# Designing a minibinder for a potassium transporter component

The target is the potassium transporter peripheral membrane component from Verrucomicrobia bacterium ADurb.Bin070.

Target sequence: MLTKEVETDPAESAADLLDIHTERLKVRGGSSVCGQSLRAINLRARVGASVIGIERQGATQVNPTADDTLEAGDVVLVLGDDEQIERTRVLLA

Starting binder: HLKKLSKEELETVGFILIEVAAGEFKISKEKAKKIIDIFKENGIIKPEESEEEEEYPIEYLKKNAKEILDAVFKKINGLFSPEERYKIILQ

Folding the sequences together gives this model.
Amino acid sequence: MLTKEVETDPAESAADLLDIHTERLKVRGGSSVCGQSLRAINLRARVGASVIGIERQGATQVNPTADDTLEAGDVVLVLGDDEQIERTRVLLA
Amino acid sequence: HLKKLSKEELETVGFILIEVAAGEFKISKEKAKKIIDIFKENGIIKPEESEEEEEYPIEYLKKNAKEILDAVFKKINGLFSPEERYKIILQ
Repeated sequence: MLTKEVETDPAESAADLLDIHTERLKVRGGSSVCGQSLRAINLRARVGASVIGIERQGATQVNPTADDTLEAGDVVLVLGDDEQIERTRVLLA
Repeated sequence: HLKKLSKEELETVGFILIEVAAGEFKISKEKAKKIIDIFKENGIIKPEESEEEEEYPIEYLKKNAKEILDAVFKKINGLFSPEERYKIILQ
């Protein structure tokens, strides 16, 4: 018996050419990352993803430094493949 | 083969280069060569080949990152709002 999967056509992106995307991920209030610096969180070592921006109260900080901290309600712009992004989502939840 | 990229796609490739050049994101030699080809296809890098691009594509990207990124952001800047251009101004 053959199982059919229904796929939604995804948006065309550079991720499809290189298997790397950007995604906006929200920091939840219960997340262990709240109040931690990017250095302490160390996403690269933990999941291989990179933080390229932090959006807070409608303002976007580009190229955040390792000393910048995450707070509940922040929207983090993350660079990575699908697995790296999903692992980041779990971390920020 | 590689097509001309949308503004969003070119922005993503620009972010990859930023993070690779900063040592914050790792890519394979094969992906580095694809990124160079993408930049050539989109008029960011001159189409001339060099041995450095072929043998040391990651090092080539890192060495030339500022010039390449200036060209990328200039190209996409005409299509984004000032806030979406944050990446060029805040670097």

Every structure and outcome here is a computed prediction, not a measurement.

## Helix 1 and the following loop

Does E19P+L90Q in the binder raise, lower or preserve predicted binding?

Result: It lowers it sharply, with no reliable pose. Binder E19, in helix 1, hydrogen-bonds to target S50 and packs against target I52 and L79, whereas binder L90 makes no lasting contact. Proline cannot supply that side-chain bond and probably disrupts the helix. The starting design remains the reference, the best so far, which only an improved variant replaces.

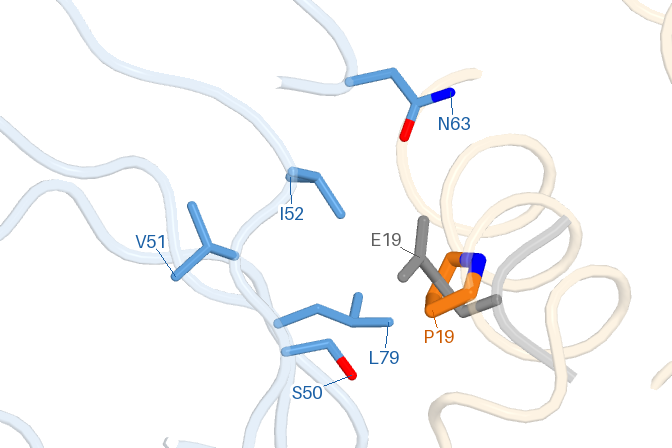
E19P near target S50, I52 and L79, with the old side chain gray, the new one orange and target residues blue. Each close-up shows one of several predicted models, with close polar atoms joined by dashes; the description keeps to bonds found in a majority of the models.

Is predicted binding impaired by E9R+F15W+E24N+I27Q?

Result: Yes, severely, and the pose becomes uncertain. In the reference, binder E9 rests on target S13 and A14, F15 on target I52, and E24 forms a salt bridge with target R44; binder I27 only grazes target I20. Charge reversal or tryptophan's bulk could be responsible, but four simultaneous mutations cannot be disentangled.

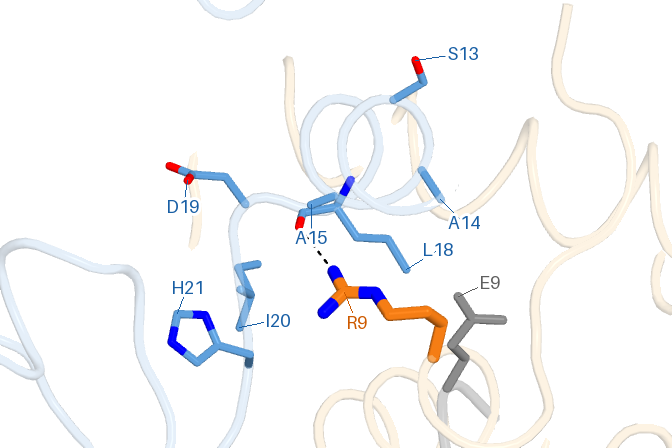
E9R beside target S13, A14 and A15.

Would V13L+E24I leave modelled binding unaffected?

Result: No, it drops, and no dependable pose emerges. Binder V13 merely brushes target A14 and L18. Isoleucine at loop position 24 can neither pair with target R44's charge nor hydrogen-bond through its side chain, making it the likelier cause.

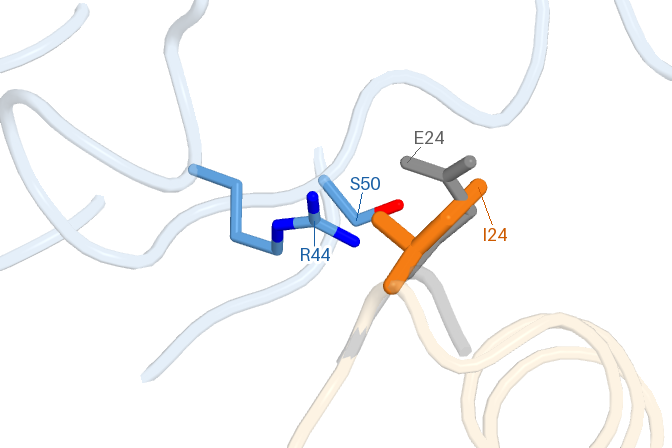
E24I near target R44 and S50, with the variant laid onto the earlier design's pose.

Could you say whether F25M+Q91R is favourable for predicted binding?

Result: No, it is unfavourable. Binder F25, in the loop, covers target I20, S50, L79 and G80; methionine retains only L79. The pose shifts, bringing binder R91 into a hydrogen bond with target N63, T12 against target H21, and E24's backbone to target R44. These gains apparently cannot replace the broad aromatic ring.

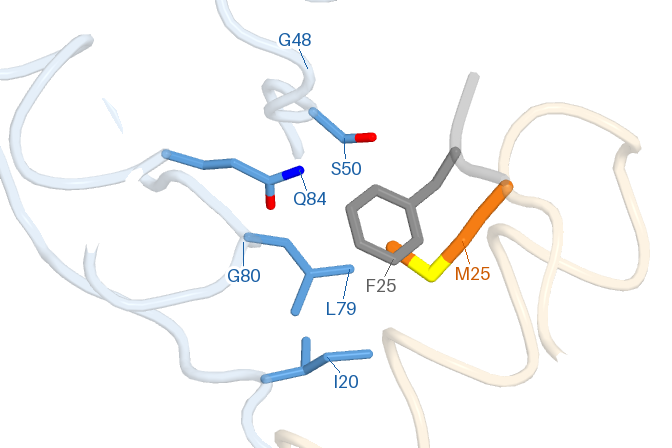
F25M among target I20, S50, L79 and G80.

Does V13L+F15Y+E24N+Y56N raise, lower or preserve computed binding?

Result: It raises it, and this variant becomes the reference. Binder L13 now packs against target A14, and Y15 reaches target L79 as well as I52. Binder N24 trades the salt bridge to target R44 for a hydrogen bond, while position 56 stays out of contact. Fuller packing may explain the gain, though no mutation is isolated. Evidently V13L and E24N are tolerable in this company.

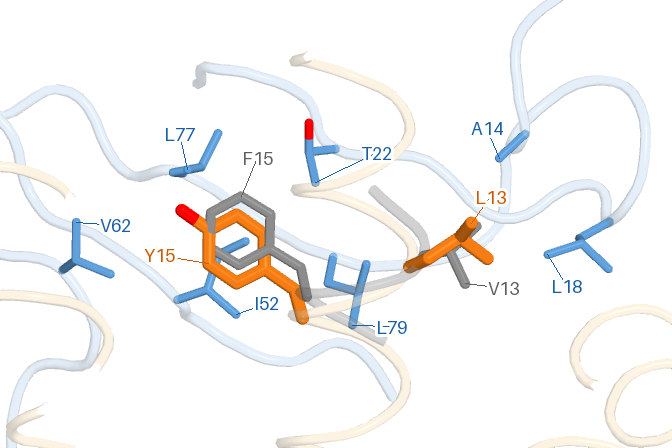
F15Y and V13L with target A14, I52 and L79.

## Helix 2 and the periphery

Is modelled binding impaired by I35L+E84K?

Result: Not at all; it is enhanced, and both mutations are kept. In helix 2, binder L35 packs against target L18 as isoleucine did, perhaps fitting better because its branch lies farther from the backbone. In helix 5, binder K84 lightly touches target V62, where glutamate had no stable contact. Either could contribute.

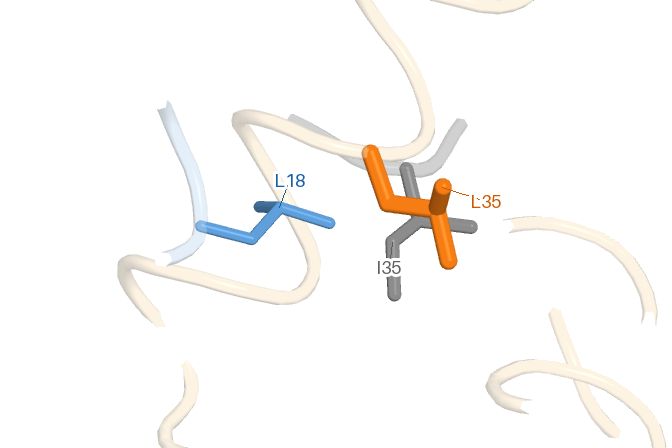
I35L against target L18.

Is it true that L69F+Q91N would leave predicted binding unchanged?

Result: No, it falls, so the reference stands. Neither binder position, in helix 4 or at the chain's end, holds a contact before or after. The contacts do not explain this loss.

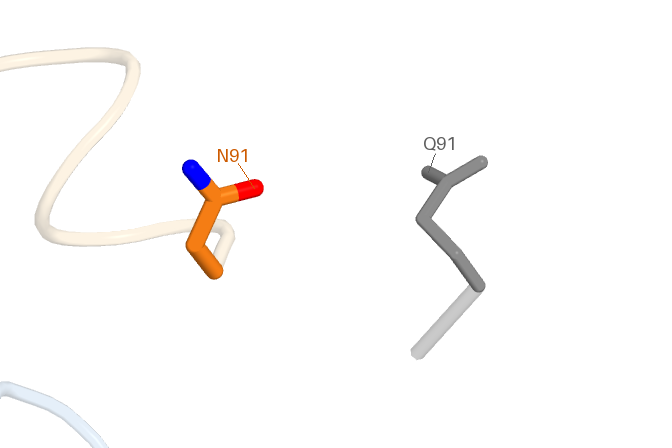
Q91N, with the old binder laid onto the new pose and no target residue close enough to draw.

Is E8K+N77P a favourable change for computed binding?

Result: Yes, favourable, giving a new reference. Binder K8, in helix 1, gains only a glancing contact with target T22, and loop position 77 remains off the interface. Proline might stiffen that loop, but the contacts offer little explanation.

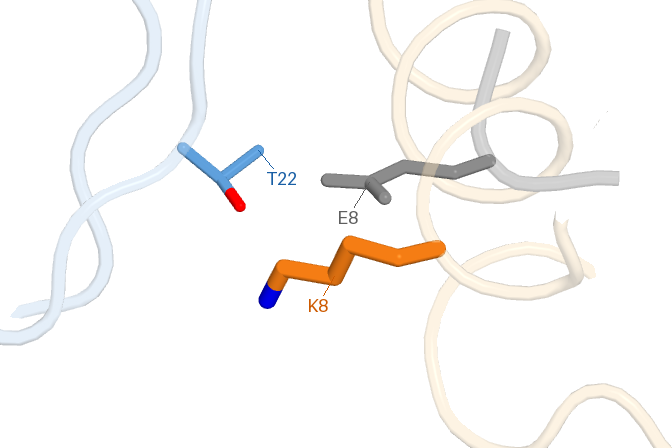
E8K near target T22.

## Facing target L18, I20 and I52

Does L13Y+I27V raise, lower or preserve modelled binding?

Result: It lowers it greatly. Binder L13 only skims target L18 in the current reference; tyrosine packs against it and hydrogen-bonds to target A14's backbone. Binder position 27 grazes target I20 either way. The added contacts do not account for the drop, though the larger ring may be awkward to accommodate.

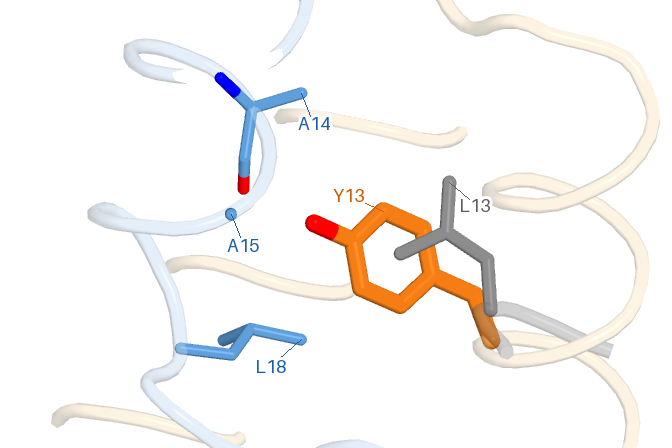
L13Y beside target A14, A15 and L18.

Is predicted binding impaired by F25N+L35I?

Result: Yes, badly, leaving no trustworthy pose. Small, polar asparagine is a poor substitute for binder F25 over target I20 and L79. Binder I35 packed against target L18 in earlier designs, so suspicion falls mainly on position 25.

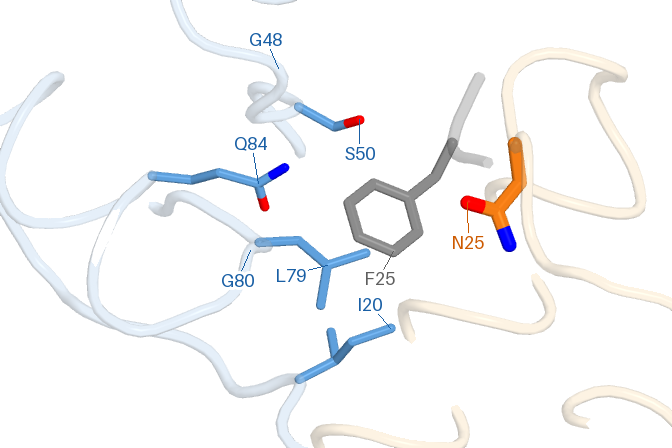
F25N among target I20, S50, L79 and G80.

Would Y15F+K31M+I38V+I88H leave computed binding unaffected?

Result: No, it drops steeply, and the model cannot settle on a pose. Binder Y15 now packs against target T22, I52 and L77, and I88 against target N63. Binder K31 and I38 both touch target L18, with K31 also hydrogen-bonding to its backbone. Methionine cannot donate that bond and valine has less reach, but any of the four mutations may matter.

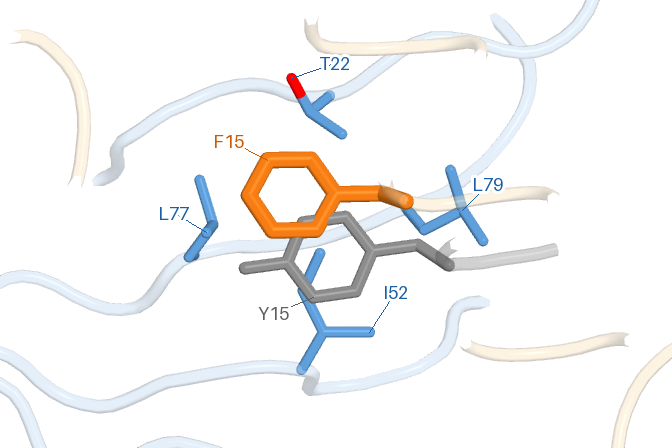
Y15F near target T22, I52, L77 and L79.

Could you say whether Y15F+E19K favours predicted binding?

Result: No, it is highly unfavourable, with the pose unresolved. Binder Y15 loses its hydroxyl, and lysine replaces E19, the hydrogen-bond partner of target S50, reversing its charge. Because F15 supported a pose in the starting design, E19K seems the stronger suspect.

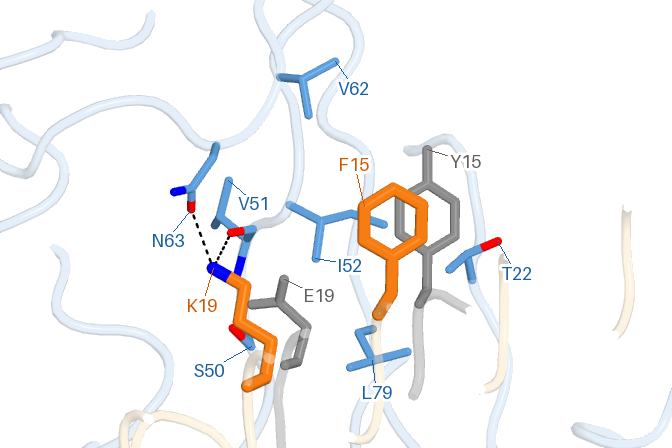
E19K and Y15F near target T22, S50, I52 and L79.

Does F25V+L35I+I38T+R85A raise, lower or preserve modelled binding?

Result: It lowers it drastically, and no convincing pose remains. Three regions change together: binder F25 over target I20 and L79, binder L35 and I38 on target L18, and binder R85, which packs against target I52 and hydrogen-bonds to target V62's backbone. Smaller side chains plausibly weaken all three.

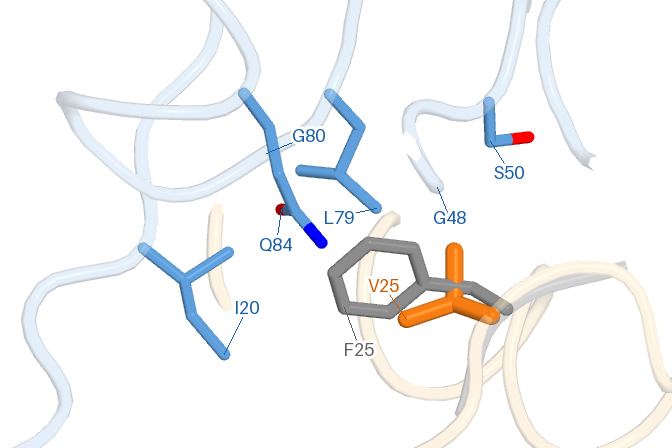
F25V near target I20, S50 and L79, with the variant laid onto the earlier design's pose.

## Around target S50 and L79

Is computed binding impaired by F25I+I88T?

Result: Yes, heavily. Binder I25 keeps target S50 but loses I20, L79 and G80, while binder T88 still packs against target N63. This points to position 25, where hydrophobicity without the ring's shape appears insufficient.

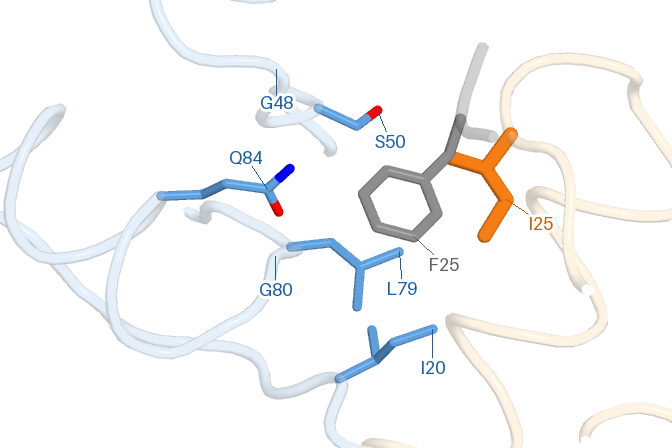
F25I among target I20, S50, L79 and G80.

Is it true that F25V+L35A+S81N+R85V would leave predicted binding intact?

Result: No, it falls a long way, and the pose shifts. Binder V25 only grazes target I20, S50 and L79, and A35 loses target L18. Binder V85 gives up target I52 and V62, just brushing N63. Binder G23's backbone bond to target R44 and K84's packing on target V62 also vanish. Gains, including a backbone hydrogen bond between binder N81 and target N63, apparently cannot offset so much lost packing.

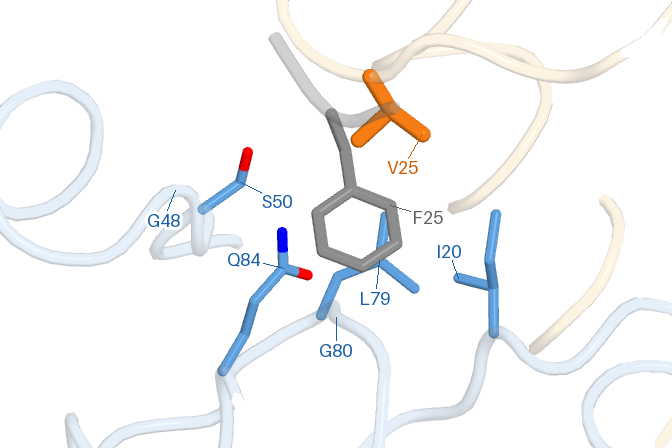
F25V beside target I20, S50, L79 and G80.

Is Y15N+E19S a favourable change for modelled binding?

Result: No, it is strongly unfavourable. Binder S19 still hydrogen-bonds to target S50 but no longer packs against target I52 or L79, and binder N15 keeps only target I52, losing T22 and L77. Binder R85's bond to target V62 goes too, although N24's backbone gains target S50 and K31 gains target I20. The hydrogen bond at position 19 seems inadequate without the surrounding packing.

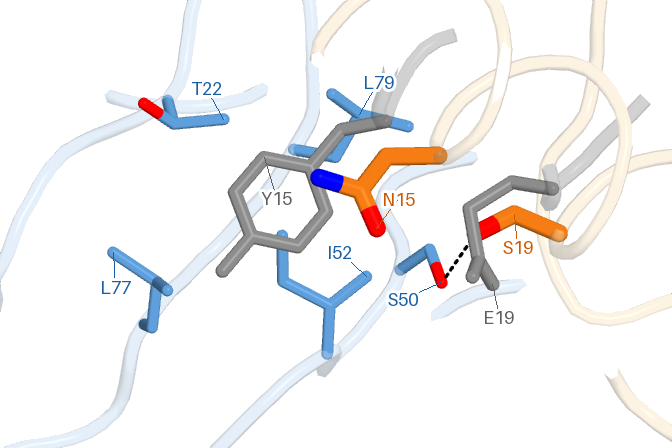
E19S and Y15N near target T22, S50, I52, L77 and L79.

Does K8L+F25V raise, lower or preserve predicted binding?

Result: It lowers it substantially, without a reliable pose. Binder K8 has only slight contact with target T22, so shrinking F25, which spans four target residues, is the more plausible cause.

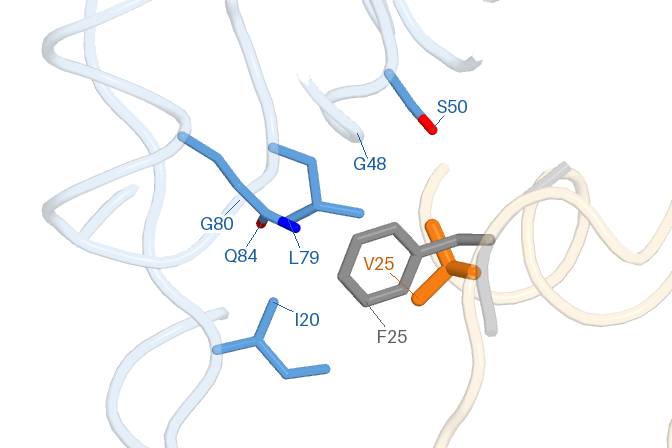
F25V near target I20, S50, L79 and G80.

Is computed binding impaired by E9M+F25L?

Result: Yes, greatly. Binder M9 gains packing against target E12, S13 and L17, but L25 holds only target L79. The pose shifts: binder K31 gains contacts including a salt bridge with target D81, while Y15 and R85 leave target I52, and K84 leaves target V62. Leucine seemingly cannot hold the arrangement that phenylalanine does.

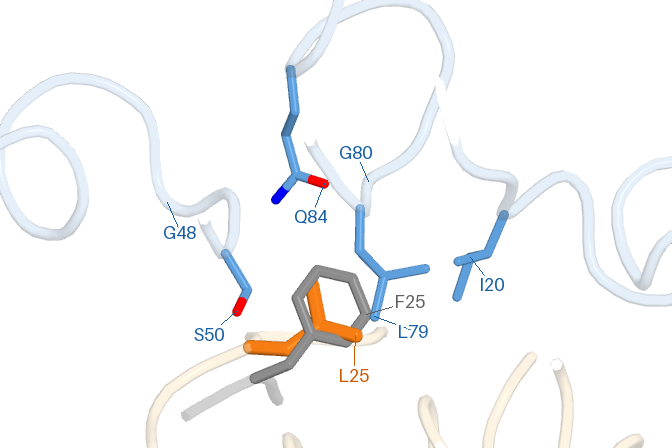
F25L among target I20, S50, L79 and G80.

## The complete interface

The best design carries E8K+V13L+F15Y+E24N+I35L+Y56N+N77P+E84K. Its predicted binding is far better than the starting design's, and its interface is modelled with confidence.

Final binder: HLKKLSKKELETLGYILIEVAAGNFKISKEKAKKLIDIFKENGIIKPEESEEEEENPIEYLKKNAKEILDAVFKKIPGLFSPEKRYKIILQ

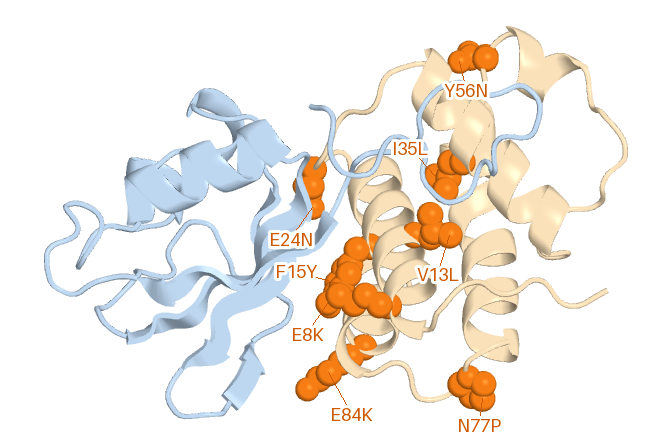
The final complex, with the target pale blue, the binder pale orange and side chains that differ from the start as orange spheres.

## What this target wants from a binder

The predictions favour phenylalanine at binder position 25, spanning target I20, S50, L79 and G80. Every variant replacing it fares worse, although each carries other mutations too.

In helix 1, they favour tyrosine at 15 over target T22, I52 and L77, isoleucine at 16 on target I20 and L79, and glutamate at 19, which combines packing with a hydrogen bond to target S50. Binder G23's backbone engages target R44, so a salt bridge from position 24 appears dispensable.

Target L18 is best served by hydrophobic L35 and I38 from the binder, alongside K34 and the hydrogen-bonding K31. In helix 5, long side chains at 84, 85 and 88 cover target V62, I52 and N63, with arginine at 85 adding a bond to the target backbone.

The predictions argue against losing the ring at 25, placing proline, lysine or serine at 19, or shrinking the side chains at 15, 35 and 85. Extra peripheral contacts do not appear to compensate for lost central packing.